The starting design is a helical minibinder of 66 residues that lays its third helix across a diguanylate cyclase from Gammaproteobacteria, with its second helix supporting one edge of the interface. All structures and binding effects described here are inferred by computation, and none has been measured.

Target sequence: MQYVTTPPLSLIAIDLDHFKAINDQYNHQVGDAVLKEFVHLVQKLLRPSDLLSRTGGEEFAVLLPDTDLEEAGQIAERLRQRLEHCVLAVERQQIRVTISLGVAQYHHPNETIKDWFNSADTLLYRAKRNGRNRVEVEPH

Starting binder sequence: MTPEEALEELAEEAAREGDSKSEMLRKIRELVPELVGQVDSDDEVYAIRRDALGSYALWLILKAQQ

This is the structural model for those sequences.
């Protein structure tokens, strides 16, 4: 029985773990190649309706239409696991990198988009503080 | 008109016009010409400021309500 007036919408906030260290150890060319390979990996796992956006130097966001919190958490965990088990062959280097992720669902109608985005950022920060290479999902 | 108002109006227009994902992203790029981050012809990753990403999110919300 359908009782929801709007489809669910979720956001995944993402940072690459220790990306500054990659730039420091190698150079910006290697760092840029890592970001490109990360993007290629993520795009393969997303649907055409999903949006991957780069919101900062090593910061990304994924907007997930028609996706509730449980589903978004599963997508985030798949992204994390895929990258964790991947070796990036870039610029004659073999590099391992992980990501930290914060996952929040939009709570229509009383949540502002700003508050929703901030919730995902807070969860991402928590993932980084709790050891990195992890997904934090908002409590239900 | 403030930039925030312009971004909100853009999302409303895109919803009314039934824009595709590509059309909406093009409108954002035209309004915020400092977009970077297209990786190559097959990977469309936009360097989207948080306010512009908010406009895209508003568009998704409005689309879902039709």
């Amino acid at each position: 029985m359908q009782y929801v007036t709007t489809p669910p919408l979720s956001l995944i906030a993402i940072d690459l773990d220790h990306f500054k260290a990659i730039n420091d150890q190698y150079n910006h060319q290697v760092g840029d190649a890592v970001l490109k390979e990360f993007v290629h990996l993520v795009q393969k796992l997303l649907r055409p309706s999903d949006l991957l956006s780069r919101t900062g130097g090593e910061e990304f966001a994924v907007l997930l239409p028609d996706t509730d919190l449980e589903e978004a958490g599963q997508i985030a965990e798949r992204l994390r696991q895929r990258l964790e088990h991947c070796v990036l062959a870039v610029e004659r280097q073999q590099i391992r990198v992980t990501i930290s992720l914060g996952v929040a669902q939009y709570h229509h109608p009383n949540e502002t988009i700003k508050d929703w985005f901030n919730s995902a950022d807070t969860l991402l920060y928590r993932a980084k503080r709790n050891g990195r290479n992890r997904v934090e999902v908002e409590p239900h | 008109m403030t930039p925030e108002e312009a971004l909100e109006e853009l999302a409303e227009e895109a919803a009314r016009e039934g824009d595709s994902k590509s059309e909406m992203l093009r409108k954002i790029r035209e309004l915020v010409p400092e977009l970077v981050g297209q990786v190559d012809s097959d990977d469309e990753v936009y360097a989207i400021r948080r306010d512009a990403l908010g406009s895209y999110a508003l568009w998704l919300i409005l689309k879902a309500q039709q």

Early in helix 3, binder V45 rests against target V39, L52, S53 and R54, while the backbones of binder Y46 and I48 hydrogen bond to that of target R54. Binder R50 forms a salt bridge with target D121. Further along, binder L53, Y56, A57, L60 and I61 cover a hydrophobic surface that includes the target's strand residues L9, L51 and L63 and helix residues I113 and F117. From helix 2, binder K21 reaches a target loop at P48 and D50, and binder L25 leans on target L51. Each variant is compared with the working design, meaning the best sequence so far.

The first variant, D40->Y + D43->L + L53->V, is predicted to be severely damaging. In the working design, binder D40 lies in a loop with no steady partner, D43 touches target H40, and L53 sits against target L63 and F117. The variant cannot be placed reliably on the target. Valine is shorter than leucine and less suited to a helix, so it may cover that hydrophobic patch poorly, but the three mutations cannot be separated.

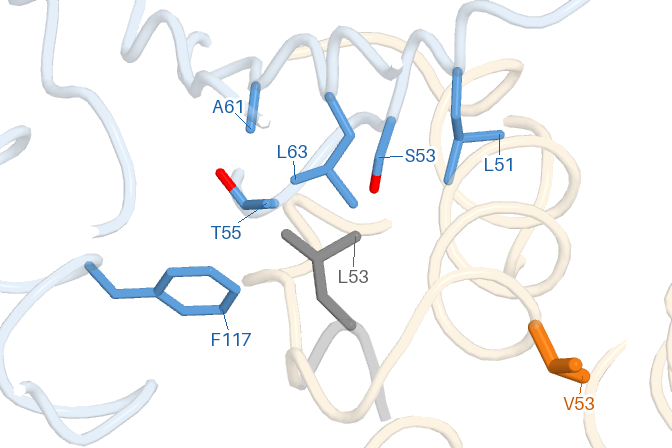
L53->V laid onto the earlier pose, with the old side chain gray, the new one orange, and target residues including L63 and F117 blue. Dashes in these pictures mark polar contacts in a single prediction; the text counts only contacts that most of the models share.

With K21->N + R50->Y + Y56->V, predicted binding is much weaker. Binder N21 hydrogen bonds to target D66 instead of the P48 and D50 backbone. Binder Y50 reaches target S53, T55 and F117 but gives up the salt bridge, and V56 only grazes target L51 and L63, which the tyrosine ring covered. The binder shifts and loses the backbone bonds of its Y46 and I48. New contacts with target K36 and R54 apparently do not repay these losses.

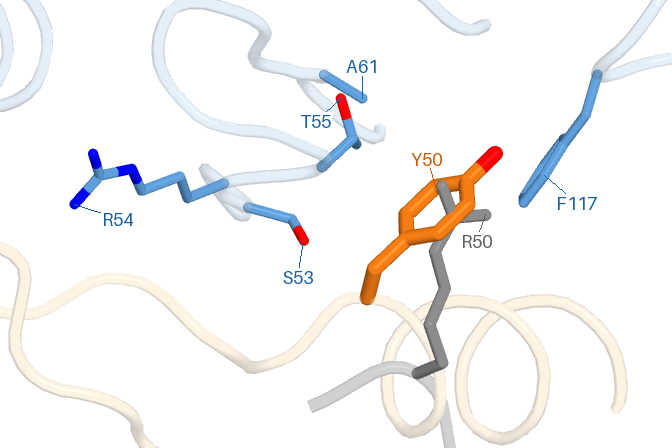
R50->Y near target S53, T55 and F117, with the old binder laid onto the new pose.

D42->E is predicted to be tolerated, with no real change. This helix 3 position keeps its negative charge and has no stable target contact at either side-chain length. The mutation is not kept.

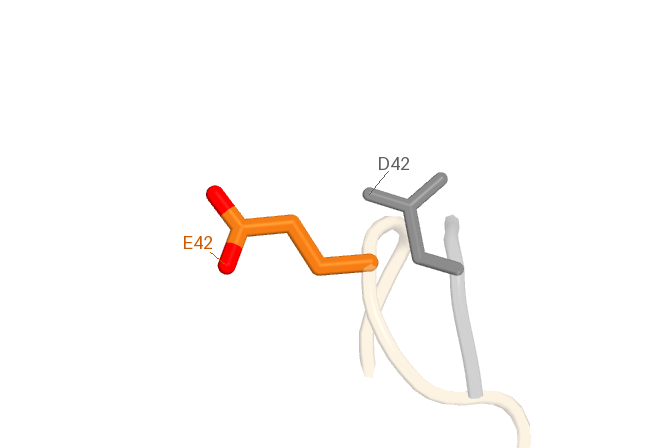
D42->E, with no target residue near enough to be drawn.

Y46->H + L53->D + A57->L underperforms badly in silico. Binder Y46 normally bonds through its backbone to target S53 and R54, L53 meets target L63 and F117, and A57 tucks against target L63, I113 and F117. No dependable binding mode emerges for the variant. Burying an aspartate's charge is costly, and leucine needs far more room than alanine, so either mutation could be responsible.

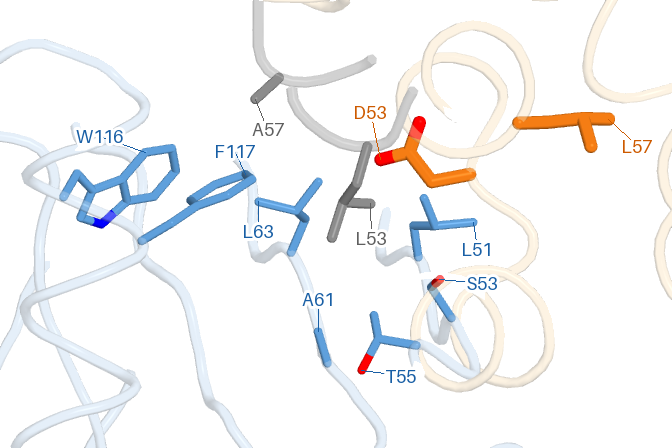
A57->L and L53->D laid onto the earlier pose, near target L63, W116 and F117.

E44->D leaves predicted binding about level. The glutamate, in binder helix 3, only brushes target Q43 and L52, and the shorter aspartate brushes Q43 alone. Elsewhere, binder D40 gains a hydrogen bond to target H40, while binder Y46 loses its bond to target S53. This looks like an even exchange at the rim, and E44 stays.

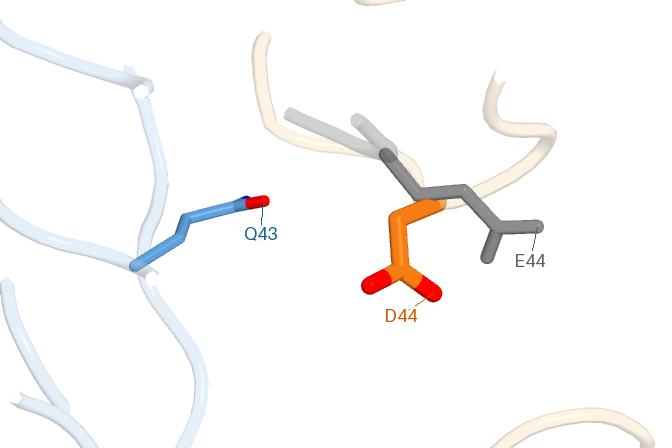
E44->D beside target Q43.

V45->T is also predicted to be tolerated. Threonine has valine's branched shape, with a hydroxyl replacing a methyl group. It keeps the contact with target V39 but no longer packs against L52, S53 and R54, which suggests that those contacts contribute little. The starting sequence remains the working design.

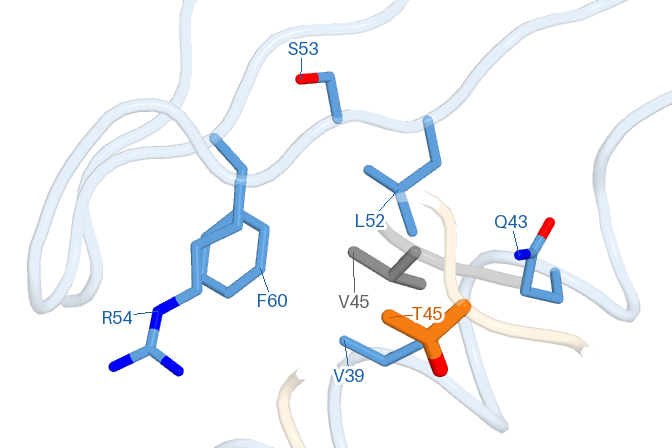
V45->T among target V39, L52, S53 and R54.

The variant E44->I + I48->Y + L60->W gives a predicted loss. Neither I44 nor Y48 holds on to the target, so the backbone bond from position 48 to target R54 is gone. Binder L60 lay against target L9 and P65, whereas the larger tryptophan meets T6, L9, Y106 and H108. The binder moves, bringing its D43 to target T112 and I113 and breaking the contacts of its K21 and L25. The bulky ring may favor a poorer placement, though it is not tested alone.

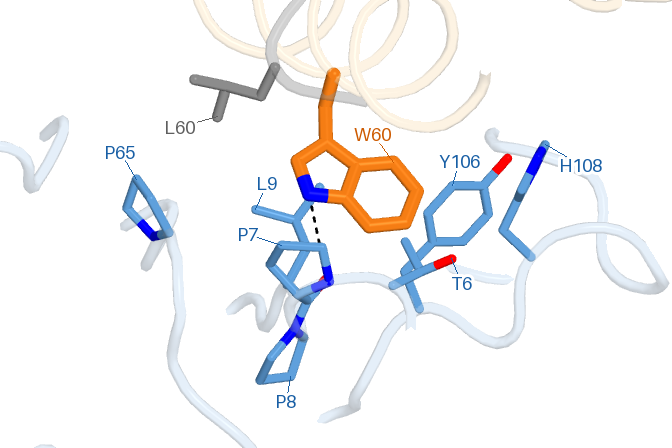
L60->W with target T6, L9, P65, Y106 and H108.

K21->L + Y46->Q + Y56->F performs about as well as the working design in silico. Binder L21 cannot hydrogen bond to the target loop as lysine did, and Q46 lies against target G56 instead of bonding to S53 and R54. Binder F56 still covers target L51 and L63, suggesting that the ring can do this job without its hydroxyl. The pose shifts, with binder E4 forming a salt bridge to target K114 and binder A57 reaching target W116. These gains may offset the losses, but nothing is carried forward.

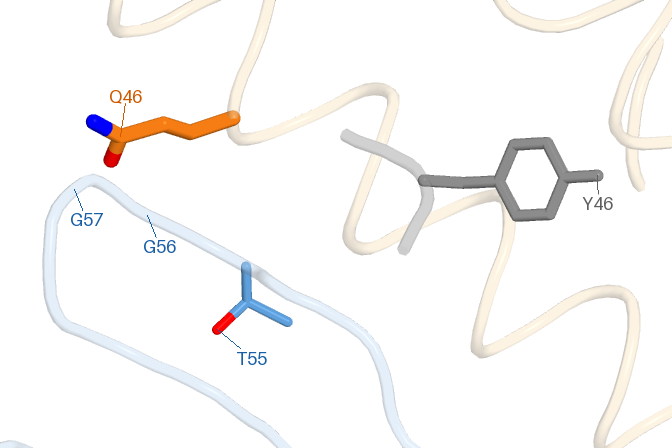
Y46->Q by target T55, G56 and G57, with the old binder laid onto the new pose.

For E44->F + Y46->H + L53->E, the predicted loss is large. The mutations affect a rim residue, a backbone partner of target R54, and the leucine on target L63 and F117. The modelled complex is too uncertain to show new contacts. A carboxylate facing hydrophobic side chains is a plausible cause, although Y46->H accompanies both this glutamate and the earlier aspartate and cannot be cleared.

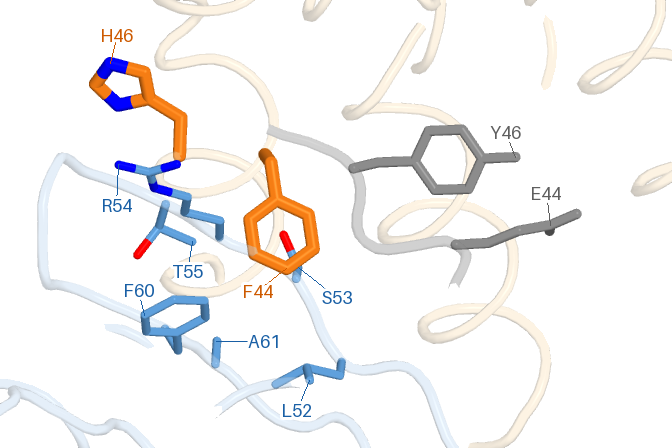
E44->F and Y46->H laid onto the earlier pose, near target L52, S53 and R54.

A57->L on its own is predicted to be highly damaging. The alanine's methyl group fits against target L63, I113 and F117, and with leucine the binder finds no convincing placement. The likely reason is that the helix runs very close to the target here, so even a chemically compatible side chain can be too big.

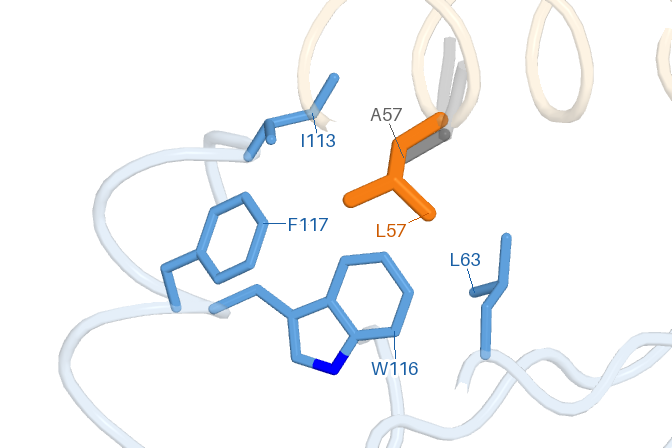
A57->L with target L63, I113, W116 and F117.

K21->L alone makes predicted binding far weaker. Lysine's amino group donates hydrogen bonds to the backbone of target P48 and D50, while leucine makes no lasting contact. Binder Y46 also lets go of target S53, and binder L60 of target L9, although binder A57 gains target W116. The same mutation was tolerated alongside Y46->Q + Y56->F, so the lysine's value seems to depend on the surrounding sequence and the pose it produces.

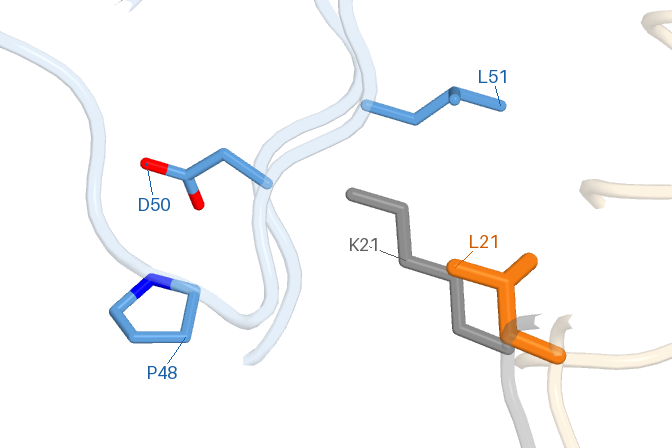
K21->L next to target P48, D50 and L51.

R49->H outperforms the working design in silico. Neither arginine nor histidine at this helix 3 position touches the target consistently. Elsewhere, binder V39 gains contact with target R54 and binder V45 with target Q43, while binder Y46 loses target S53 and binder I61 loses target L9. These exchanges do not clearly explain the result. H49 becomes part of the working design.

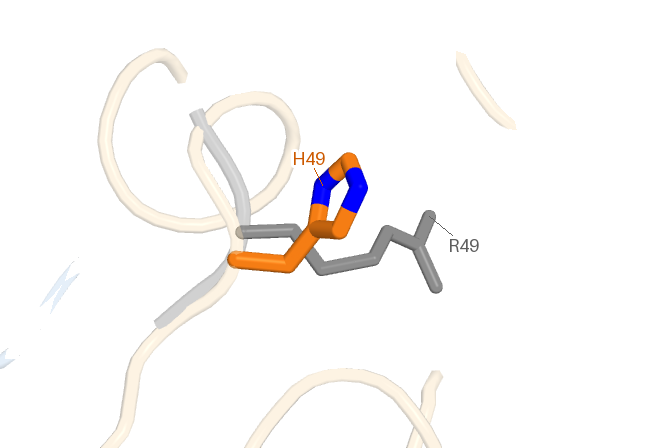
R49->H, with no target residue close enough to be shown.

On this new background, D42->E is predicted to be neutral. Once again neither acid engages the target, as expected of a position outside the interface, and the working design keeps D42.

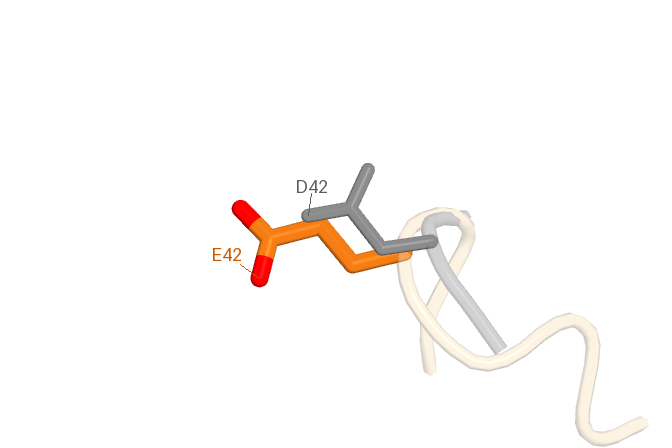
D42->E, with no target residue within drawing range.

Y46->L + A57->S + L60->S brings a steep predicted loss. In the working design, the backbone of binder Y46 bonds to target R54, A57 sits against target L63, I113 and F117, and L60 covers target L9, L63 and P65. The variant has no trustworthy pose. The serines would put hydroxyls on a nonpolar surface and remove much of the packing at position 60, a reasonable explanation that leaves each mutation's share unknown.

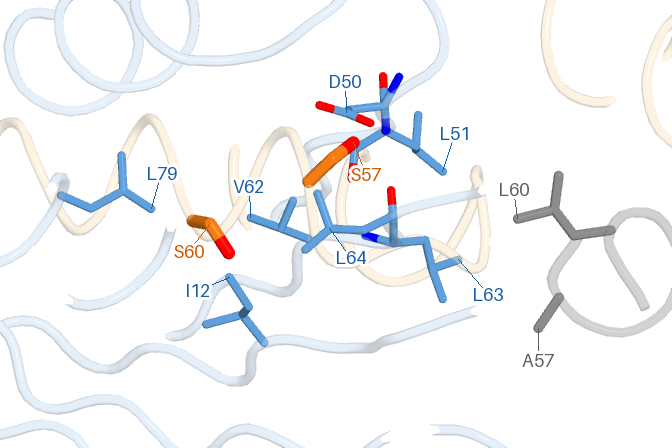
A57->S and L60->S laid onto the earlier pose, with target residues including L51, V62, L63 and L64.

Predicted binding is also much weaker for V39->A + D43->N + L53->A. Beforehand, binder V39 touches target R54, D43 hydrogen bonds to target H40 and Q43, and L53 rests on target L63 and F117. Afterwards, the binder's position cannot be assigned with confidence. Alanine suits a helix and carries no charge, so lost hydrophobic bulk may be the problem, with a possible contribution from the change at position 43.

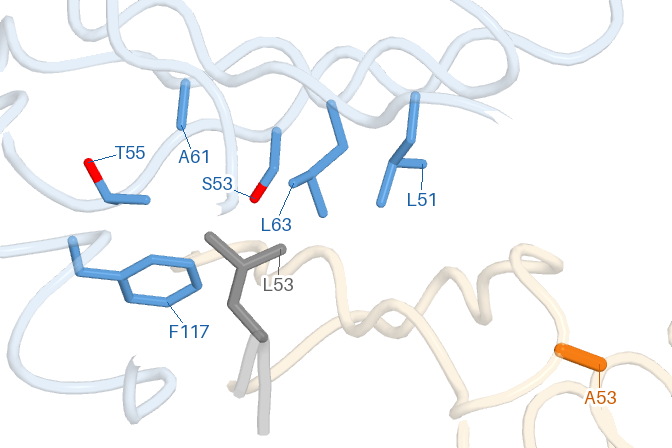
L53->A laid onto the earlier pose, facing target L51, L63 and F117.

P33->A + D42->E + L58->Y is predicted to be strongly advantageous. Binder positions 33 and 42 have no steady target contact before or after, and Y58 only skims target I113, which L58 packed against. The binder settles differently, however. Its K21 leaves the backbone of target P48 and D50 to lie on P65 and form a salt bridge with D66, its L25 gains target S49, and its V39 releases target R54.

Replacing proline may make helix 2 more regular, and tyrosine may alter how helix 3 sits, but the mutated residues' own contacts do not explain the gain. D42->E was neutral alone, which points toward the other mutations or the combination. All three enter the working design.

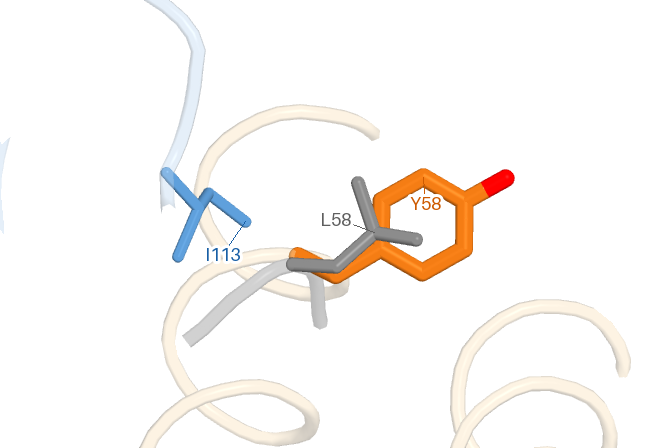
L58->Y beside target I113.

A52->N + L53->S + A57->I falls far below this working design in silico. Before mutation, binder A52 lightly touches target L51, L53 lies on target L51, S53 and F117, and A57 fits against target I113 and W116. No reliable complex is obtained for the variant. Serine removes hydrophobic bulk, isoleucine adds bulk where space seems scarce, and all three new residues favor a helix less than the old ones. Any of these effects could contribute.

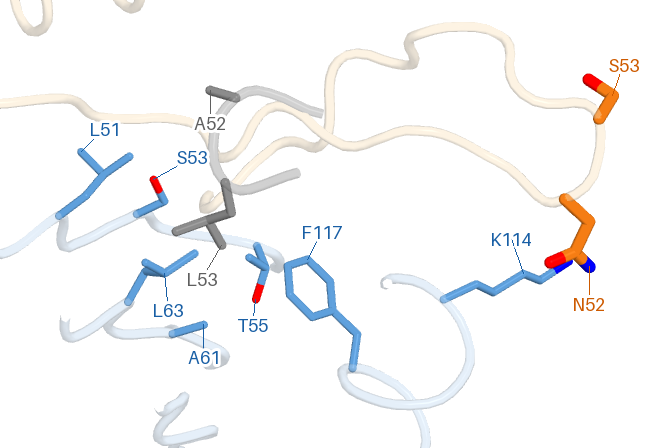
L53->S and A52->N laid onto the earlier pose, near target L51, S53 and F117.

A57->L, repeated alone on the current working design, gives a large predicted loss. This time the binder can be placed, and leucine adds target L9 and Y106 to alanine's partners, I113 and W116. Binder R29 also comes onto target P48, D50 and L51. In exchange, binder L25 leaves target L51, and the hydrogen bonds from binder Y46 to target R54 and from binder Y56 to target S49 break. A larger side chain can apparently gain contacts of its own while disturbing the fit elsewhere.

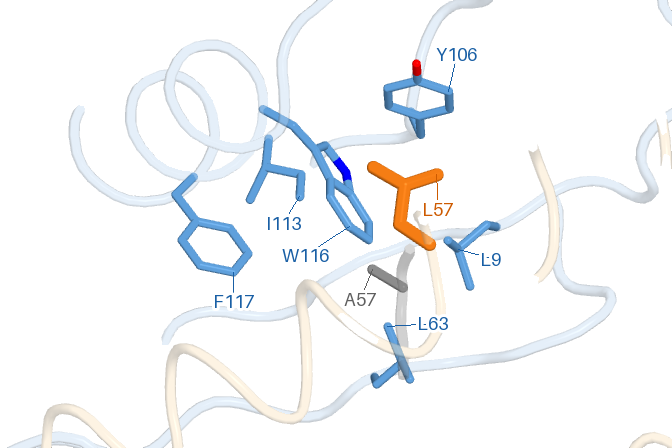
A57->L among target L9, Y106, I113 and W116.

The best design overall carries P33->A + D42->E + R49->H + L58->Y. Its predicted binding is much stronger than that of the starting design, and its interface is modelled with confidence.

Final binder sequence: MTPEEALEELAEEAAREGDSKSEMLRKIRELVAELVGQVDSEDEVYAIHRDALGSYAYWLILKAQQ

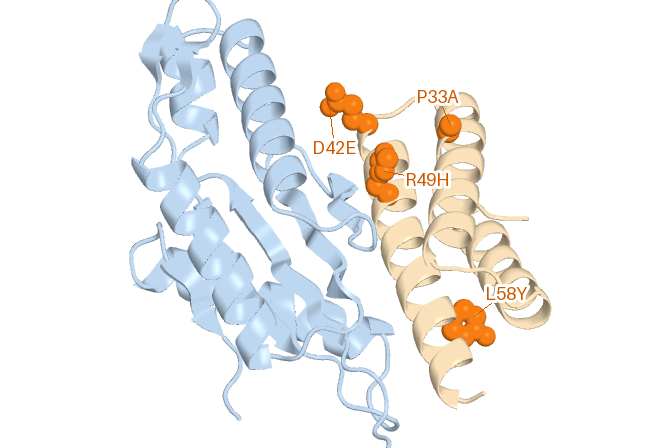
The whole final complex, with the target pale blue, the binder pale orange, and side chains that differ from the start as orange spheres.

Against this target, the predictions favor a helix with a closely fitted hydrophobic face. Binder position 57, against target I113 and W116, is best left as alanine, since leucine alone is very damaging in both modelled backgrounds. Position 53 appears to want leucine over target L51 and F117. Every variant with a smaller or charged residue there loses its reliable pose, although each also carries other mutations. An aromatic ring at binder position 56 suits target L51, L63 and P65. Binder L60 on target L9 and P65, and binder I61 on target Y106 and I113, complete the face with medium-sized aliphatic side chains.

Around this core, the favored model places binder Y46 along target R54 to G57 and hydrogen bonds binder R50 to the backbone of target T55. From helix 2, binder L25 covers target S49 and L51, and binder K21 offers a positive charge to target D66. The predictions argue against adding bulk at position 57, putting polar groups on the hydrophobic face, or removing K21 without compensation. The predicted gains come from keeping these interface residues while changing positions that, in the resulting design, touch the target little or not at all.